Biochemist: The target is a RING-type E3 ubiquitin transferase from Syncephalis pseudoplumigaleata, possibly just one domain, and the binder is a nanobody.

Target sequence: MTSSAGAADAHNQADSHKRRGNELYTAQRYEDAIREYSTAIIQNPRVIAYYTNRALCYQKLEAYAAMEQDCRRAIEIDQHSGK

Starting nanobody: EVQLVESGGGLVQAGDSLRLSCTASGRTSSIIGAAWFRQAPGKEREFVSVIVVRVGVADYADSVRGRFSISADSAKNTVYLQMNSLKPEDTAVYYCAVALSFTAFSFRSPEGYDHWGQGTQVTVSS

Co-folded model of the target and the binder:
Amino acid sequence: MTSSAGAADAHNQADSHKRRGNELYTAQRYEDAIREYSTAIIQNPRVIAYYTNRALCYQKLEAYAAMEQDCRRAIEIDQHSGK
Amino acid sequence: EVQLVESGGGLVQAGDSLRLSCTASGRTSSIIGAAWFRQAPGKEREFVSVIVVRVGVADYADSVRGRFSISADSAKNTVYLQMNSLKPEDTAVYYCAVALSFTAFSFRSPEGYDHWGQGTQVTVSS
Repeated sequence: MTSSAGAADAHNQADSHKRRGNELYTAQRYEDAIREYSTAIIQNPRVIAYYTNRALCYQKLEAYAAMEQDCRRAIEIDQHSGK
Repeated sequence: EVQLVESGGGLVQAGDSLRLSCTASGRTSSIIGAAWFRQAPGKEREFVSVIVVRVGVADYADSVRGRFSISADSAKNTVYLQMNSLKPEDTAVYYCAVALSFTAFSFRSPEGYDHWGQGTQVTVSS
């Protein structure tokens, strides 16, 4: 029940955390949304949307240094996805 | 709605420089990113450059990296593409595009952009 099902479950859980983050973002709970997107990233670190969604939270909080780092990470992932 | 107007295209010689401008009007406060694409006759529209306008983070196609530079002037709602060391293979119609959200599969894909300009011709002769 077990290791291979666990890997697929981790990616499904990452997407669930993104969806929860989206709900929190819509509710203007940006710090809470950041925690959900950060959890999604831990579980699946090569998904552009997790970083761009977190960057939007940082933008709302005027945390531009953090926003910049997430945008750079998203771009780095994007540069390699065409391979 | 957002309207985009490109300008600055023209006929130049290999080795020359040219600066393209893309000025946005309408509901521009939602713009998160701006990009340039180009299309030569008989080819698909290809990515040239992108900027995340609020933080100035940029990326470039490998074919133009080191020669082209993208920048934004938010006070003028304008994005620029400085094109140096132009080559005949840079000949294309250049299109400005803007994204209102980060919903694309890729910053480099046309599907990620919500509004497009009508294009400006750049022709580089040898």

How does it sit?

Structural biologist: It lies against a helical surface. Structures and binding changes alike are computed from modelled interfaces, not measured. Numbering runs sequentially along each chain, without an antibody scheme. In CDR2, V52, V55 and V57 cover the target's Y64, M67, E68, C71, R72 and I75, while D59 hydrogen-bonds to its Q79. In CDR3, F102 rests on the target's T52 and L56, and S106, F107 and R108 gather around its D78.

Biochemist: What happens with R54→Y and S106→N in the nanobody?

Structural biologist: R54 grazes the target's Q59 and M67, and S106 hydrogen-bonds to its D78. Predicted binding is much weaker, with no reliable pose. Asparagine may not reproduce serine's short hydrogen bond, but the tyrosine could also be responsible.

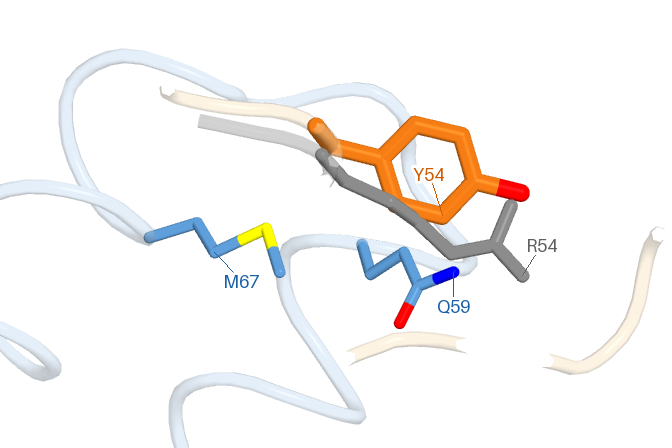
R54→Y beside target Q59 and M67, with the old side chain gray, the new one orange and target residues blue. The close-ups each come from a single predicted structure, whose polar contacts are dashed; a bond that most other predictions lack is treated as absent in the text.

Biochemist: And I32→V with D59→F?

Structural biologist: I32, in CDR1, brushes the target's L56; D59 lies against its I75 and bonds to Q79. This design is a far poorer predicted binder and has no dependable placement. Phenylalanine cannot make that hydrogen bond, which plausibly contributes.

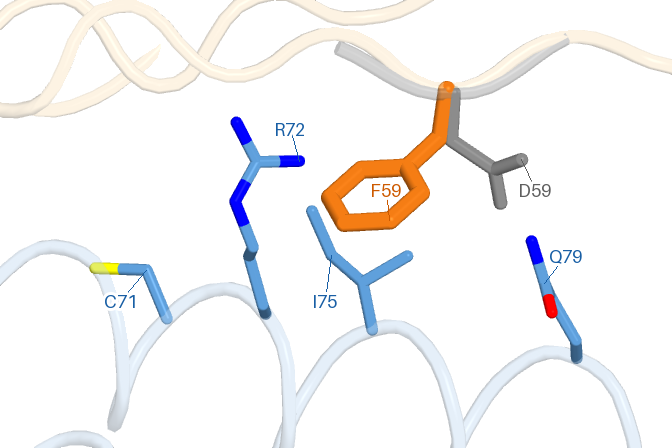
D59→F overlaid on the earlier pose, near target C71, R72, I75 and Q79.

Biochemist: How about V52→A and S106→R?

Structural biologist: V52 sits on the target's C71, and S106 bonds to its D78. Predicted affinity is far lower, and the pose is uncertain. Arginine complements aspartate in charge but may be too long here, while alanine offers less surface to cover C71.

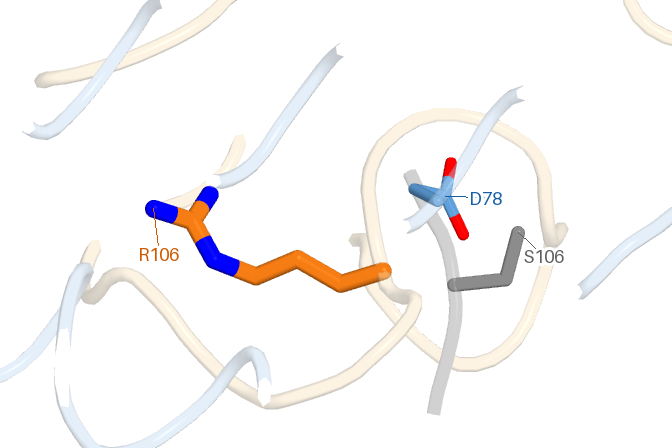
S106→R beside target D78.

Biochemist: What about R54→K with F105→L?

Structural biologist: Both old residues make only glancing contact, R54 with the target's Q59 and M67, F105 with its I48 and D78. The pair is predicted to strengthen binding and becomes the current lead. K54 packs against the target's Y64 and M67, I32 also gains M67, and L105 just skims I48. Lysine's slimmer tip may let its hydrocarbon stem settle onto that nonpolar patch, though the two substitutions' effects cannot be separated.

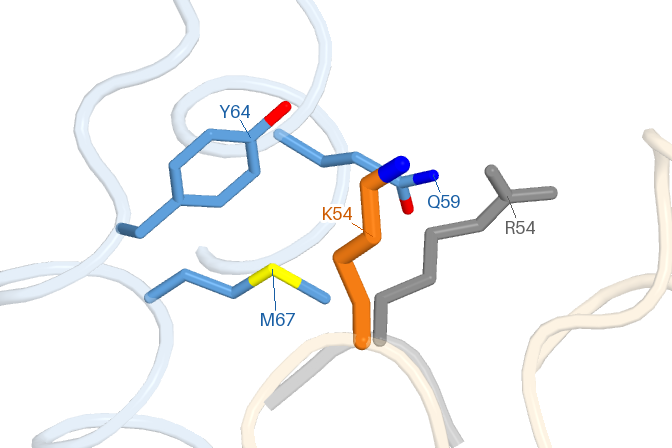
R54→K among target Q59, Y64 and M67.

Biochemist: From that lead, what do F107→L and R108→K do?

Structural biologist: F107 lies on the target's A74, I75 and D78, with a backbone hydrogen bond to D78; R108 only brushes D78 and Q79. Predicted binding is much weaker. The nanobody shifts, L107 retains only I75, K108 grazes D78, and D59 loses the target's Q79 altogether. The broad ring may brace this end of the interface better than leucine does.

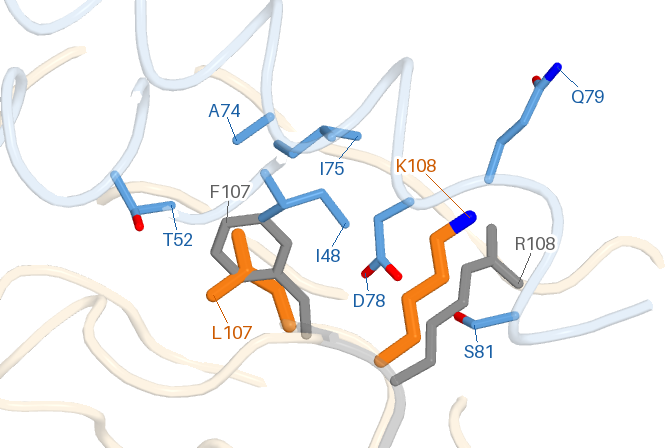
F107→L and R108→K with target I48, T52, A74, I75, D78, Q79 and S81.

Biochemist: Suppose we take D59→Y and F102→G?

Structural biologist: D59 meets the target's I75 and Q79, and F102 covers its T52, L56 and C71. Together the substitutions are predicted to weaken binding greatly, and no convincing pose emerges. Glycine removes a large hydrophobic side chain and may loosen the loop, while tyrosine probably cannot copy aspartate's bonding geometry.

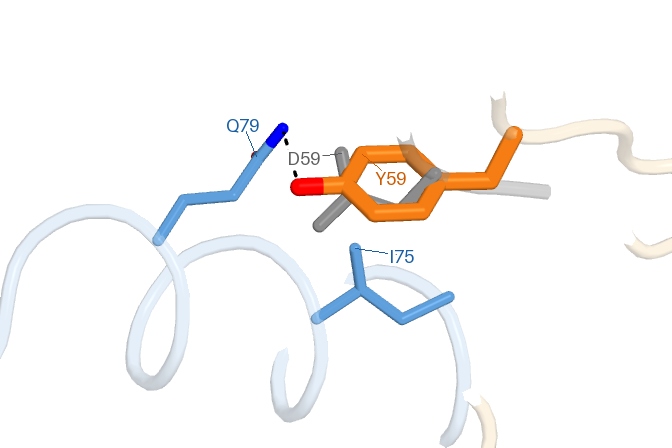
D59→Y beside target I75 and Q79.

Biochemist: And two phenylalanines, V52→F and V55→F?

Structural biologist: V52 touches the target's C71, and V55 its Y64, M67 and E68. The result is a much poorer predicted binder, without a trustworthy pose. Both sites already lie against the target, so there may be too little room for two rings.

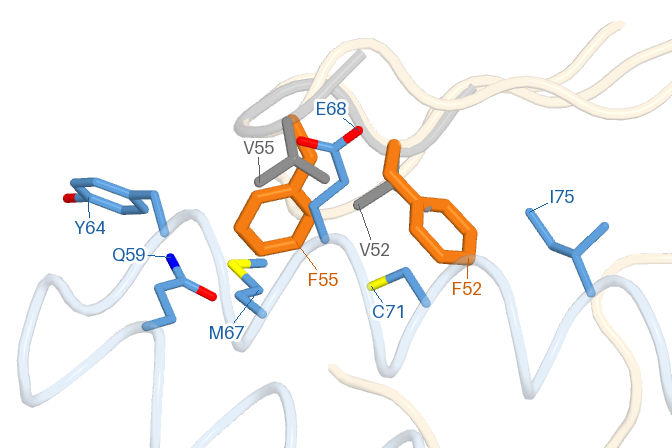
V55→F and V52→F overlaid on the earlier pose, with target Q59, Y64, M67, E68, C71 and I75.

Biochemist: How does V52→L with R108→Q fare?

Structural biologist: V52 rests on the target's C71, while R108 is at the fringe of its D78 and Q79. Predicted affinity is much lower, and the placement is unresolved. Leucine branches farther from the backbone than valine and may fit badly; losing a positive charge near D78 could matter too.

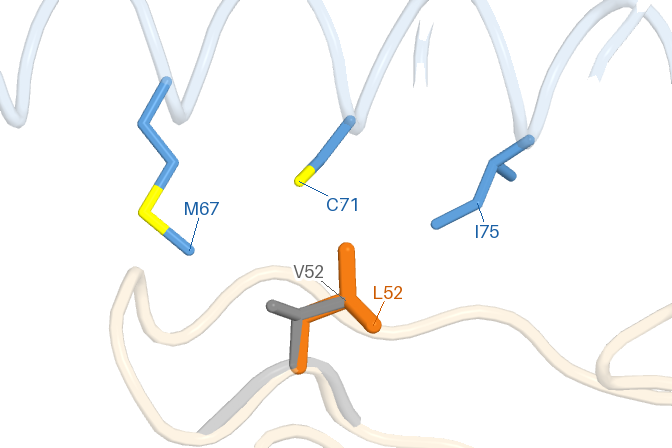
V52→L overlaid on the earlier pose, near target M67, C71 and I75.

Biochemist: What of V57→F and F107→M?

Structural biologist: V57 contacts the target's E68, C71, R72 and I75, and F107 its A74, I75 and D78. Predicted binding is far weaker. The nanobody docks differently, with F57 on the target's A55, L56, Q59, M67 and C71, and M107 on M67, E68 and C71. Enlarging one side chain while removing the other's ring may spoil the original fit.

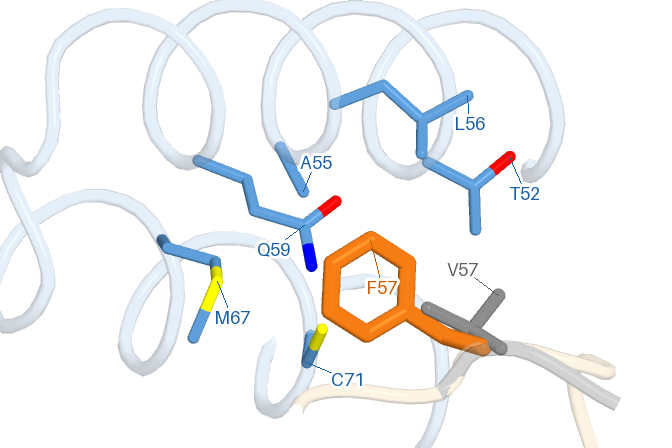
V57→F with the old binder superimposed, among target T52, A55, L56, Q59, M67 and C71.

Biochemist: And F107→M with the reversal K54→R?

Structural biologist: K54 lies on the target's Y64 and M67, and F107 spans its A74, I75 and D78. This is predicted to weaken binding sharply, leaving no credible pose. The starting design docks with arginine at 54, so suspicion falls more on the flexible methionine.

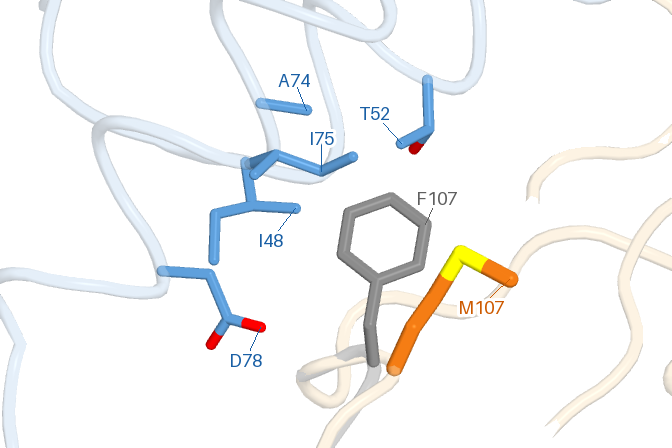
F107→M overlaid on the earlier pose, with target I48, T52, A74, I75 and D78.

Biochemist: What comes of V57→E and F107→N?

Structural biologist: V57 sits among the target's E68, C71, R72 and I75; F107 covers its A74, I75 and D78. Predicted affinity is far lower, with no settled pose. Both substitutions put polar groups on largely nonpolar contacts, and glutamate might be repelled by E68 despite the nearby R72.

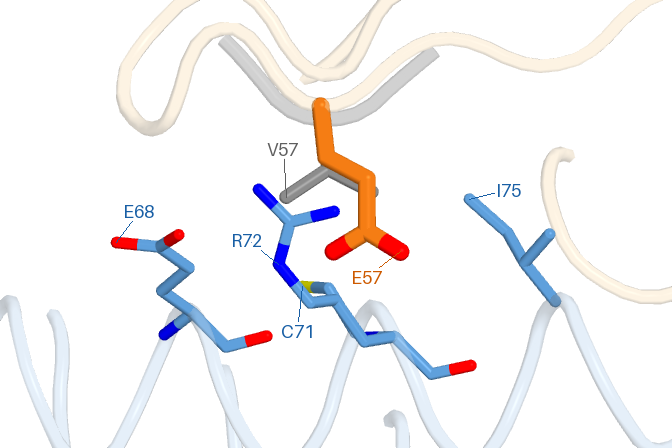
V57→E overlaid on the earlier pose, among target E68, C71, R72 and I75.

Biochemist: How about A58→V with S106→E?

Structural biologist: A58 skims the target's I75, and S106 hydrogen-bonds to its D78. The design is a far poorer predicted binder. V58 still only skims I75, but E106 puts a negative charge beside D78 in place of the hydrogen bond, a likely source of repulsion. I32, V57 and F107 also lose their packing on the target's M67, I75 and D78, respectively.

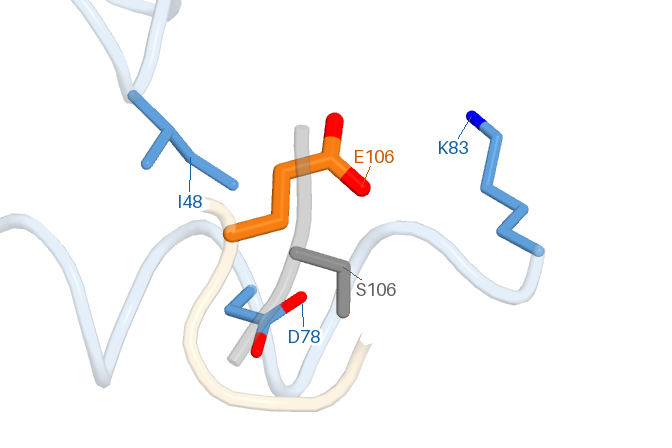
S106→E with target I48, D78 and K83.

Biochemist: And V55→L with L105→P?

Structural biologist: V55 lies against the target's Y64, M67 and E68, while L105 hardly reaches its I48. Predicted binding is much weaker, and the docking is uncertain. Leucine may be too large, or proline may distort the backbone that presents S106 and F107.

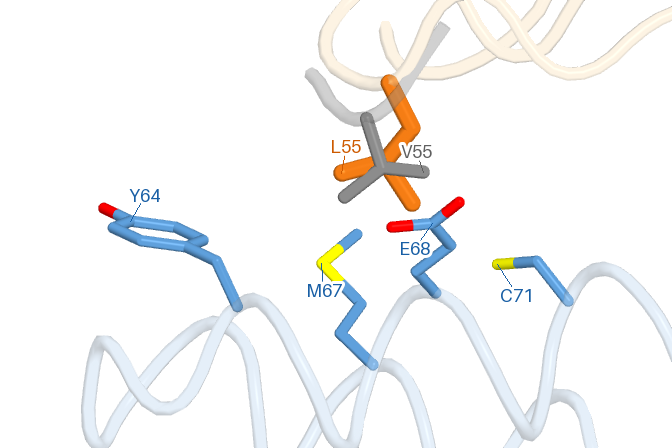
V55→L among target Y64, M67, E68 and C71.

Biochemist: What happens with G33→L and V52→I?

Structural biologist: G33, in CDR1, has no consistent target contact, and V52 rests on the target's C71. Predicted affinity is higher, and this becomes the current lead. I52 reaches both C71 and I75, perhaps because isoleucine keeps valine's branching near the backbone while adding a carbon. V55 trades the target's Y64 for C71, I32 loses L56 and M67, and D59 moves near the like-charged D78. L33 makes no steady contact either, though it could contribute indirectly.

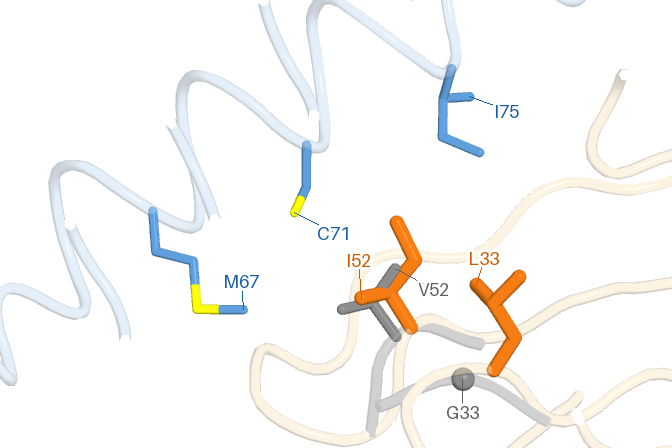
V52→I and G33→L with target M67, C71 and I75.

Biochemist: On that lead, what about V55→F and A58→S?

Structural biologist: V55 now contacts the target's M67, E68 and C71, and A58 grazes its I75. The pair is predicted to weaken binding considerably. The new residues keep those contacts, but K54 loses the target's M67 and D59 moves away from D78. The ring may displace its neighbour, although the contacts hardly explain so large a drop.

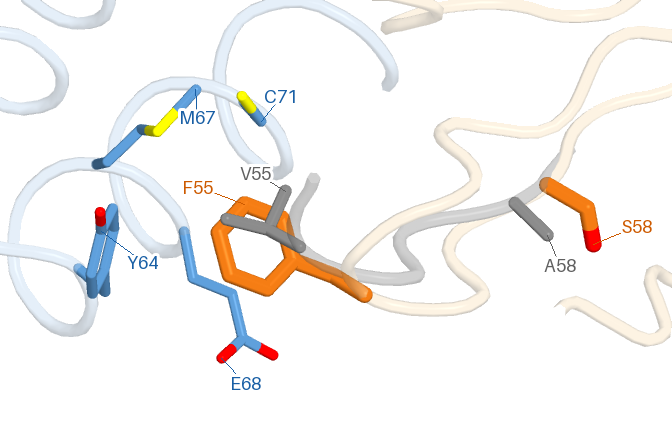
V55→F and A58→S with target Y64, M67, E68 and C71.

Biochemist: And I52→K with D59→Q?

Structural biologist: I52 covers the target's C71 and I75; D59 touches its I75, bonds to Q79 and sits near D78. Predicted binding is far weaker, with no reliable pose. Glutamine would remove the like-charge pairing, but burying lysine's charge, or disturbing the Q79 bond, probably outweighs any relief.

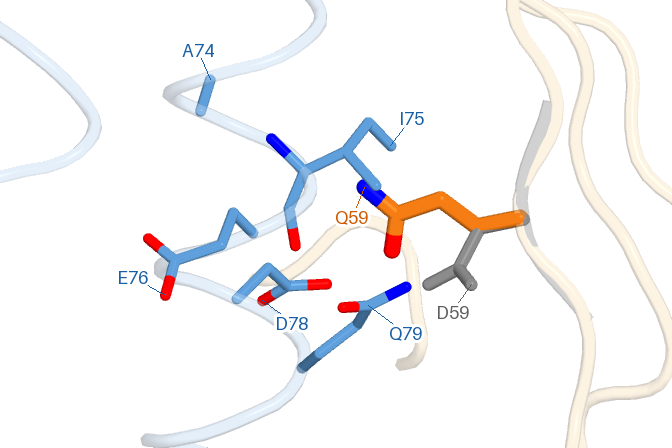
D59→Q overlaid on the earlier pose, near target A74, I75, E76, D78 and Q79.

Biochemist: Which design comes out best overall?

Structural biologist: The one carrying G33→L, V52→I, R54→K and F105→L. Its modelled interface is confident, and its predicted binding is much stronger than the starting design's.

Final nanobody: EVQLVESGGGLVQAGDSLRLSCTASGRTSSIILAAWFRQAPGKEREFVSVIIVKVGVADYADSVRGRFSISADSAKNTVYLQMNSLKPEDTAVYYCAVALSFTALSFRSPEGYDHWGQGTQVTVSS

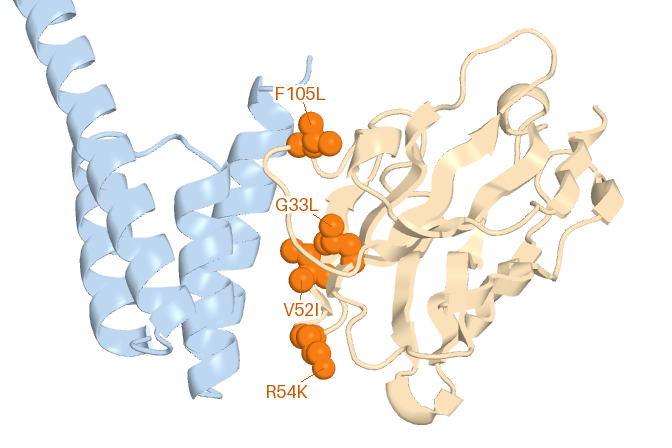
The whole final complex, with the target pale blue, the binder pale orange and side chains that differ from the start as orange spheres.

Biochemist: So what does this target want from a binder?

Structural biologist: The predictions favor compact, branched hydrophobic residues over the target's M67, C71 and I75: isoleucine at nanobody position 52 and valines at 55 and 57, with lysine at 54 alongside M67. They favor phenylalanine at 102 on the target's T52 and L56, and at 107 across its T52, A74, I75 and D78. At the polar edge, they favor short hydrogen-bonding side chains, serine at 106 for the target's D78 and aspartate at 59 for its Q79.

Because every substitution comes paired with another, these individual preferences are inferences. The predictions argue against rings at 52, 55, 57 or 59, leucine at 52 or 55, charges in the hydrophobic centre, longer side chains at 106, especially an acidic one, and giving up either interface phenylalanine.